Fitting a minibinder to a strand edge and its neighboring helix

An exposed beta strand offers backbone hydrogen bonds, but water already satisfies them. When the surrounding surface mixes aromatic rings with acidic side chains, a binder must replace that water while accommodating both greasy and charged groups. This is the problem posed by our target, a nuclear transport factor 2 family protein.

Target sequence: MPQTNPAATPTAAAERLAAIEDIKQLKARYFRLMDTKDWTAMREVFTDDARMDIDGFASDGGDAIIAFMSEVLAPLRTVHHGHMPEITLTSGDRATGVWAMFDYVQFPSDGLPRGFHGYGHYHDEYRVERGAWRIASTRVARLRIDPLAGGLPDGAPA

Starting binder, 66 residues: MRRMEFEADGLRVRLEGPRLTVEVLKDGTDKWLRFVINLGPQVERMTDDELPEKVMRKLRRADRFR

Backbone model:
Amino acid sequence: MPQTNPAATPTAAAERLAAIEDIKQLKARYFRLMDTKDWTAMREVFTDDARMDIDGFASDGGDAIIAFMSEVLAPLRTVHHGHMPEITLTSGDRATGVWAMFDYVQFPSDGLPRGFHGYGHYHDEYRVERGAWRIASTRVARLRIDPLAGGLPDGAPA
Amino acid sequence: MRRMEFEADGLRVRLEGPRLTVEVLKDGTDKWLRFVINLGPQVERMTDDELPEKVMRKLRRADRFR
Repeated sequence: MPQTNPAATPTAAAERLAAIEDIKQLKARYFRLMDTKDWTAMREVFTDDARMDIDGFASDGGDAIIAFMSEVLAPLRTVHHGHMPEITLTSGDRATGVWAMFDYVQFPSDGLPRGFHGYGHYHDEYRVERGAWRIASTRVARLRIDPLAGGLPDGAPA
Repeated sequence: MRRMEFEADGLRVRLEGPRLTVEVLKDGTDKWLRFVINLGPQVERMTDDELPEKVMRKLRRADRFR
């Protein structure tokens, strides 16, 4: 007797598409809130036990992530984009995502702008927590960094 | 594999090979913020003089998050 695949029914397919759209909007909020430095709202983007790994520096927990981001990004002008996501629902309350990544990061300088354009991928895990999709893990895998005209600052990604 | 750990004044530090775990007590709270820093495989070849400076730079960075 063949089993009905839940993902093949119309209701299950619609629920999967809605979850994928919710995750896309979650990641869009992550980018916007980061670039506008709204750390109160950004905290709600993450699960309580979330992990963020940027260039070998990992913040464990939503509170640690916010502390890291708010301190590091305060003096910077940034634009972060994610594109062309590959989102996989692994259960009703868990998912993964891989996004093409672009970032513009400008450091304070008195002369030519210091900083970089970065390219790579985000590798994300998502989980439903307290009724909403949130980021449970995010890692940046860098492929390319192009310095701005003023060069890279000390401690920039190589 | 190198190992070290200490705790003082709202700071907990643990080194296990290239992995440095730093916890800082958030000012004015009872919450500990945890960071894990990969120092890279080169740390296993560093001299006793070189390693403390690399570790101290990372500790100073983490301390800023209080």

All structures and binding effects here are model predictions, and experiments might show something different.

The binder lays its fourth strand along target residues Gly56 to Asp60, while its second helix meets target Phe57 and the helix carrying Phe68 and Glu71. Each variant is made from, and compared with, the best design so far, called the reference.

The first variant carries R64E. Binder Arg64, on the second helix, rests against target Glu71 and forms a salt bridge with it. Predicted affinity falls sharply, and Arg64 stays. The model finds no reliable placement for this binder, plausibly because an attractive charge pair has become a repulsive one.

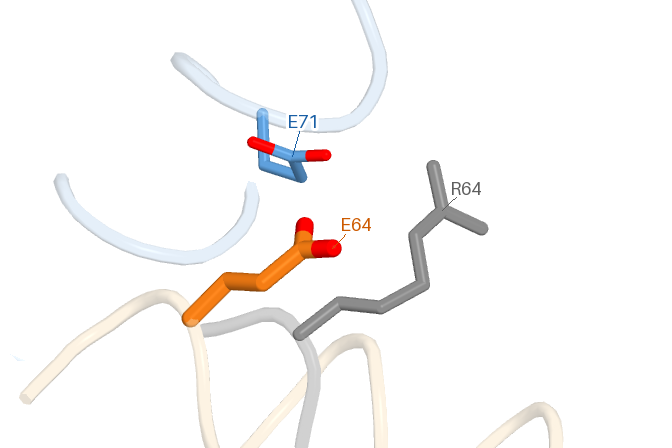
R64E beside target Glu71, with the old side chain in gray, the new one in orange and the target in blue. Throughout, dashed lines are the polar contacts of just the one model drawn; the text follows the consensus of the predictions, so the two can differ.

V36T alters the fourth strand, where binder Val36 shares a backbone hydrogen bond with target Ala58. Predicted affinity is about unchanged, so the reference stands. Threonine keeps that bond and adds one to target Asp60, but binder Arg34 loses its salt bridge to the same aspartate. The two effects may cancel.

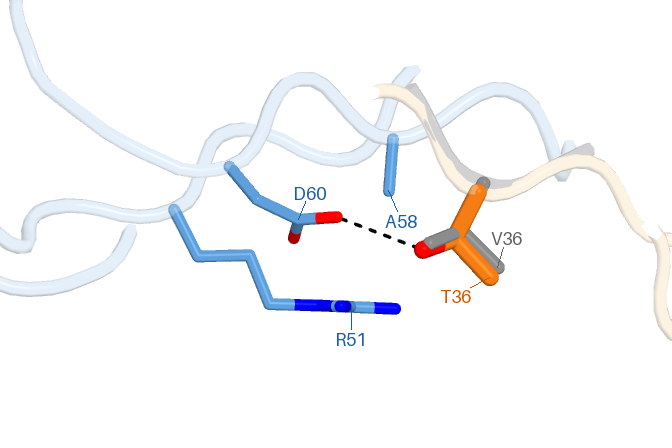
V36T with target Arg51, Ala58 and Asp60.

Next, F35Y is combined with V36T. Binder Phe35, on the same strand, lies against target Phe57, Ser59 and Ala64. This variant is a better predicted binder and becomes the reference. Tyrosine preserves the packing and hydrogen-bonds to the backbone of target Ala64, while Thr36 makes the same trade at Asp60 as before. Since V36T alone was neutral, the added tyrosine hydroxyl probably accounts for the gain.

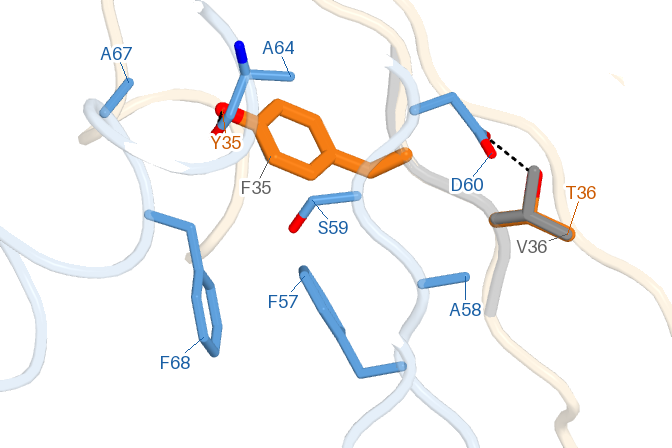
F35Y and V36T with target Phe57, Ser59, Asp60 and Ala64.

Y35L replaces that tyrosine, with its three packing partners and its hydrogen bond, by leucine. The mutation is computed to be strongly unfavorable and is dropped. No dependable bound structure emerges. Leucine is hydrophobic, but it probably lacks the reach and flat face that this spot suits.

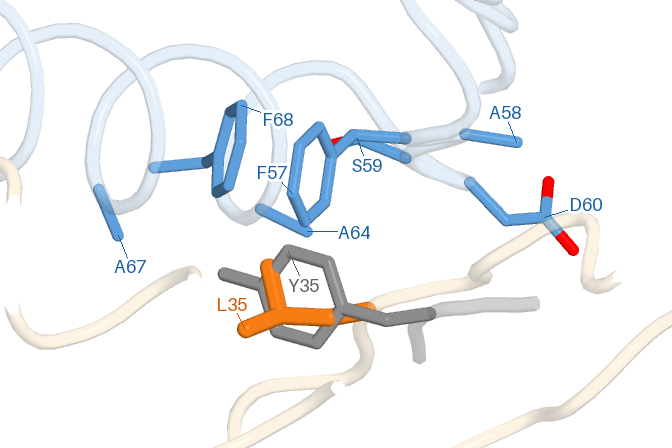
Y35L with target Phe57, Ser59 and Ala64.

On the binder's second helix, R61M changes an arginine that leans on target Phe57. Predicted affinity rises, and Met61 is carried forward. Methionine touches the same ring, so the likely difference is chemical: a flexible, nonpolar side chain can cover phenylalanine without drawing a charge out of water.

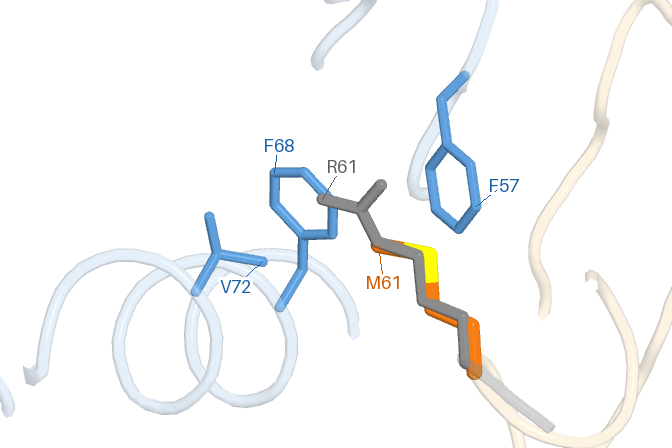
R61M with target Phe57, Phe68 and Val72.

P52R lies earlier in that helix, where binder Pro52 has no lasting contact with the target. By the model, the variant is more likely to bind, and it takes over as the reference. Arg52 makes no consistent contact either, so the interface does not explain the result. An effect on the helix or on overall charge is possible.

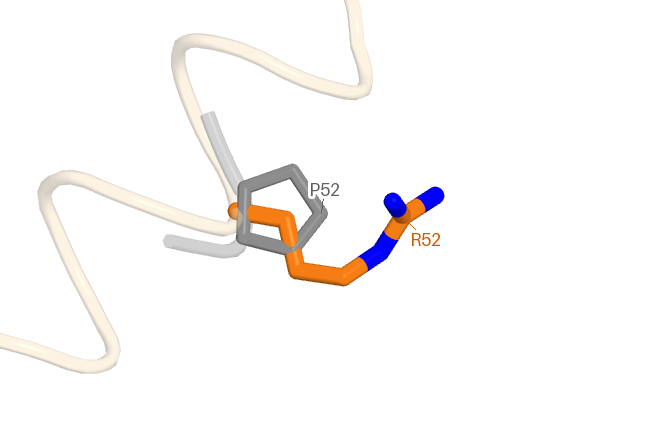
P52R, with no target residue near enough to draw.

L33Y puts a ring on the binder's fourth strand, where Leu33 sits against target Asp63 and Ala64. The result is a poorer predicted binder, so leucine remains. Tyrosine keeps both contacts and reaches target Ala67, but binder Thr36 loses its bond to target Asp60. The extra bulk may disturb how the strand sits.

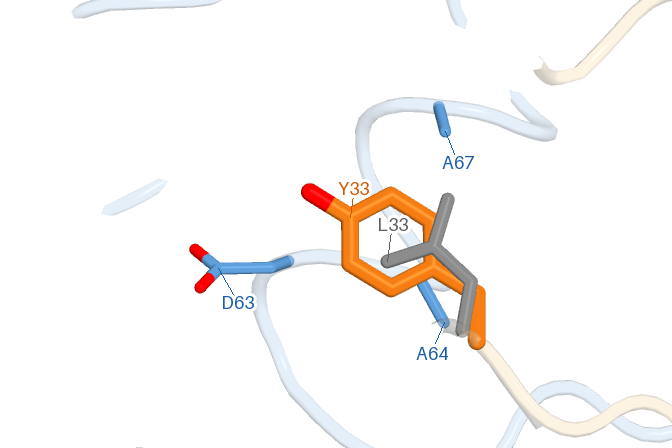
L33Y with target Asp63, Ala64 and Ala67.

F65R changes binder Phe65, a helix residue nestled among target Phe57, Ala67, Phe68, Glu71 and, less consistently, Val72. Predicted affinity falls steeply, and the reference is kept. Arginine touches only Phe68 and Glu71, and binder Met61 loses contact with target Phe57. Even with a glutamate nearby, a charged chain seems a poor substitute for a ring in this largely nonpolar patch.

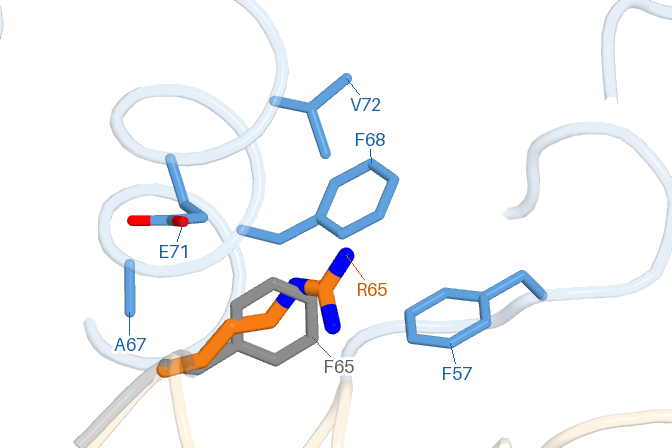
F65R with target Phe57, Ala67, Phe68, Glu71 and Val72.

Y35H exchanges binder Tyr35, which touches target Phe57, Ser59 and Ala64, for a smaller aromatic residue. This is computed to be unfavorable, and tyrosine stays. Histidine still meets Phe57 and Ala64, but hydrogen-bonds to Ser59 in place of the Ala64 backbone. Its shorter, more polar ring probably fills the space less well.

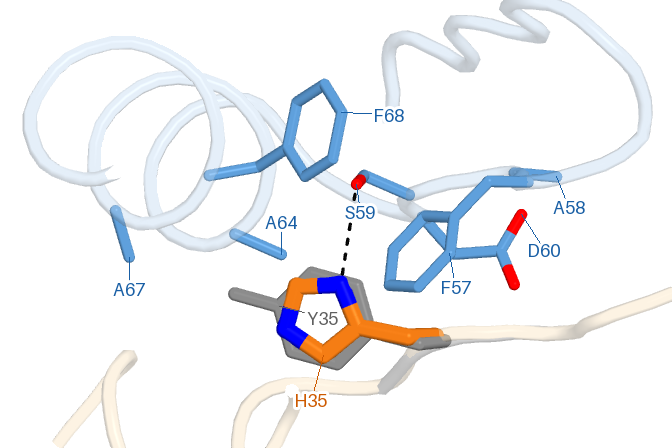
Y35H with target Phe57, Ser59 and Ala64.

Next door on the strand is R34N. Binder Arg34 pairs backbone to backbone with target Asp60, lies against it, and in some models also forms a salt bridge. The variant is far less likely to bind, by the model, and is set aside. Its position on the target is uncertain. Asparagine could offer the same backbone bond, so the loss may reflect its shorter reach, missing charge or weaker preference for strands.

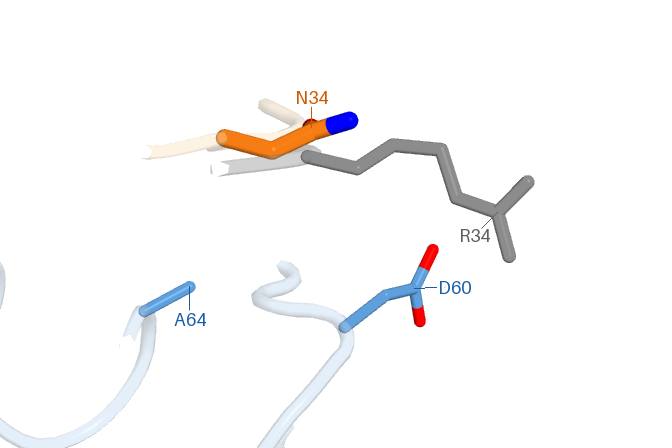
R34N with target Asp60 and Ala64.

A62V enlarges binder Ala62, a residue in the second helix with no regular partner on the target. Predicted affinity rises, and Val62 joins the reference. Valine only grazes target Phe57. It may fill a gap at the interface rim or brace neighboring side chains, though so light a contact leaves the cause unclear.

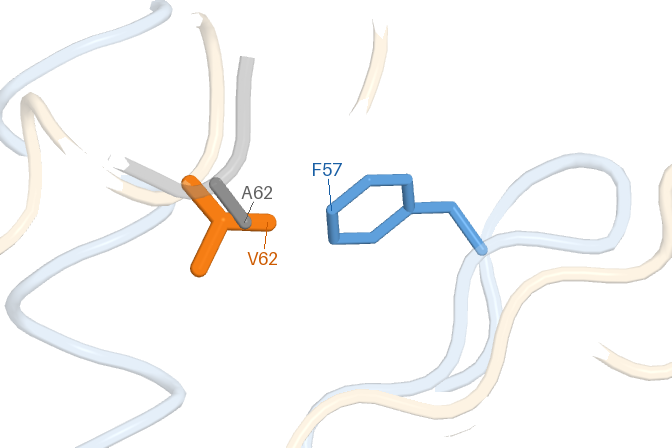
A62V with target Phe57.

N38L and R64Y come together. Binder Asn38 makes a backbone bond with target Gly56, and binder Arg64 pairs with target Glu71. The combination is a much poorer predicted binder, and neither mutation is kept. Leu38 retains the backbone bond and touches target Ala58, but the binder shifts, with Tyr64 now against target Phe107 and Pro153. Binder Lys31 and Leu33 leave their partners around target Asp63, Lys26 and Leu33 meet target Glu71, and Tyr35 reaches target Phe68. Losing the Arg64 salt bridge is a plausible cause, given R64E, but the two mutations cannot be separated.

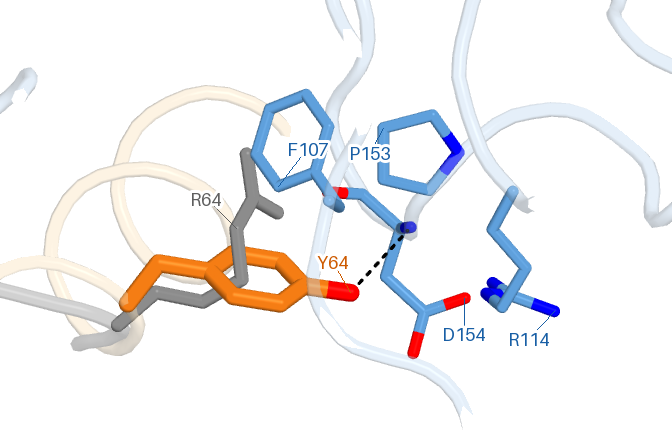
R64Y, with the old binder laid onto the new pose, near target Phe107, Arg114, Pro153 and Asp154.

Y35Q puts a flexible amide where binder Tyr35 packs against target Phe57, Ser59 and Ala64. Predicted affinity falls a long way, leaving the reference as it is. Glutamine hydrogen-bonds to both Ser59 and the Ala64 backbone, and binder Asn38 settles against target Gly56, but position 35 no longer packs against Ala64. Hydrogen bonds apparently cannot make up for the ring, which fits histidine faring less poorly than glutamine or leucine.

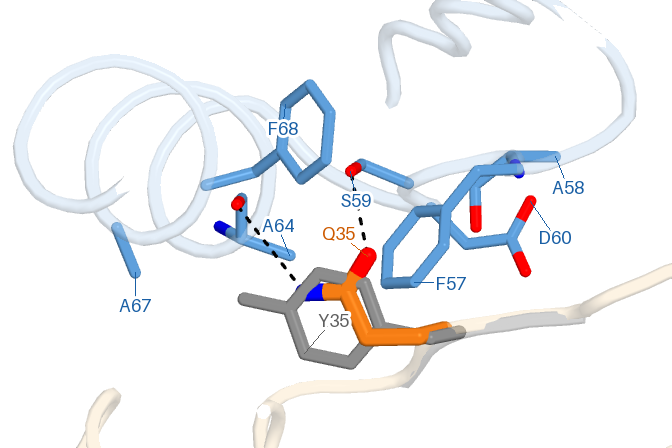
Y35Q with target Phe57, Ser59 and Ala64.

F65W places a larger ring where binder Phe65 contacts target Phe57, Ala67, Phe68 and Glu71. The swap is computed to be unfavorable, and phenylalanine is retained. Tryptophan keeps all these partners except Ala67, while binder Arg64 loses both its packing and its salt bridge with target Glu71. The indole may be too bulky to fit without displacing its neighbor.

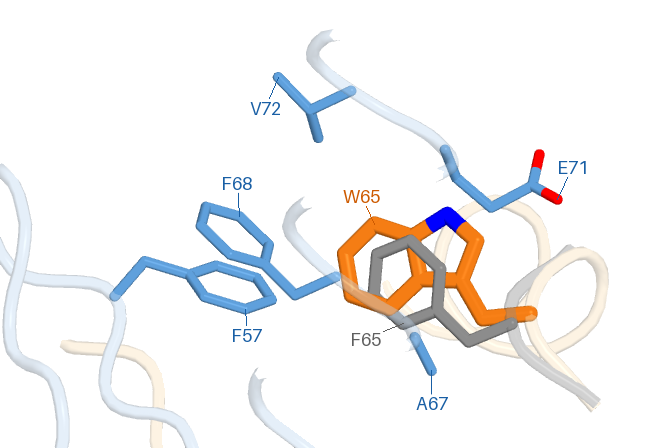
F65W with target Phe57, Ala67, Phe68 and Glu71.

T36V restores valine where binder Thr36 bonds to target Ala58 and Asp60. Predicted affinity holds about level, and the reference keeps threonine. The backbone bond to Ala58 survives while the bond to Asp60 disappears, again suggesting that the threonine hydroxyl adds little overall.

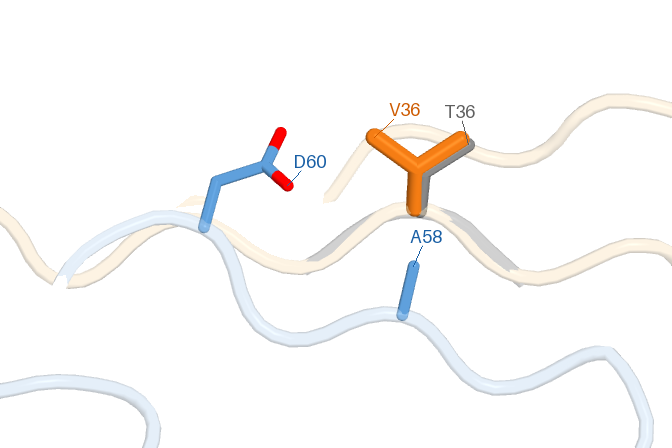
T36V with target Ala58 and Asp60.

L33H and F65L change both strand and helix. Binder Leu33 touches target Asp63 and Ala64, while binder Phe65 spans target Phe57, Ala67, Phe68 and Glu71. The model makes this variant less likely to bind, and it is not adopted. His33 keeps leucine's partners, but Leu65 misses Phe57. Binder Met61 gains contact with target Phe68 and Val62 with Phe57, yet Lys31 loses its salt bridge to target Asp63 and Thr36 its bond to Asp60. Either mutation, or both, could be responsible.

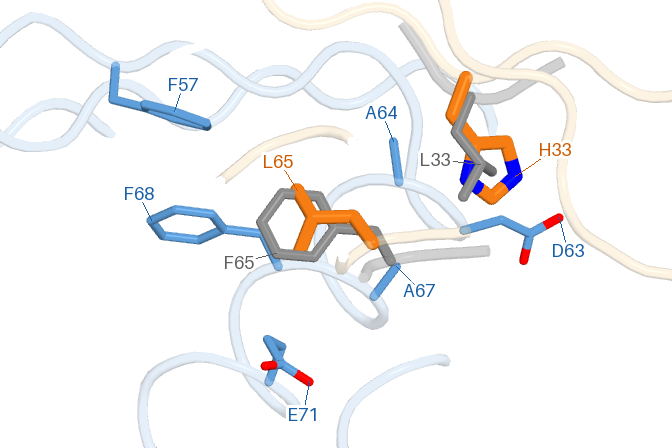
L33H and F65L with target Phe57, Asp63, Ala64, Ala67, Phe68 and Glu71.

The best design overall carries F35Y, V36T, P52R, R61M and A62V. It is a far better predicted binder than the start, with a confidently modelled interface.

Final sequence: MRRMEFEADGLRVRLEGPRLTVEVLKDGTDKWLRYTINLGPQVERMTDDELREKVMRKLRMVDRFR

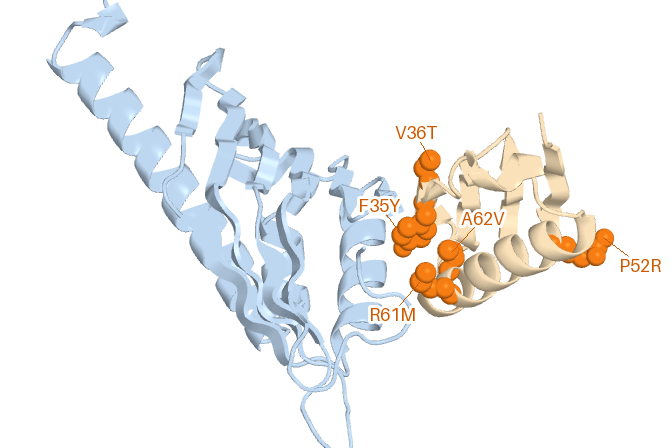
The final complex, with the target in pale blue, the binder in pale orange and side chains that differ from the start as orange spheres.

For this target, the predictions favor a strand whose positions 34, 36 and 38 pair with the backbone of target Asp60, Ala58 and Gly56. Binder position 35 does best as tyrosine, combining an aromatic face with a hydrogen bond to target Ala64. Around target Phe57, the model prefers uncharged cover, supplied by binder Tyr35, Ile37, Met61 and Phe65, with Val62 at the rim. Basic residues flank this core: binder Lys31, Arg34 and Arg64 face target Asp63, Asp60 and Glu71.

Binder position 36 accepts valine or threonine, position 33 favors leucine over tyrosine, and arginine is preferred to proline at 52 for reasons the contacts do not reveal. The changes to avoid, by these predictions, are removing or shrinking the ring at 35, putting a charge or a larger ring at 65, shortening Arg34 to asparagine, and placing an acid opposite target Glu71.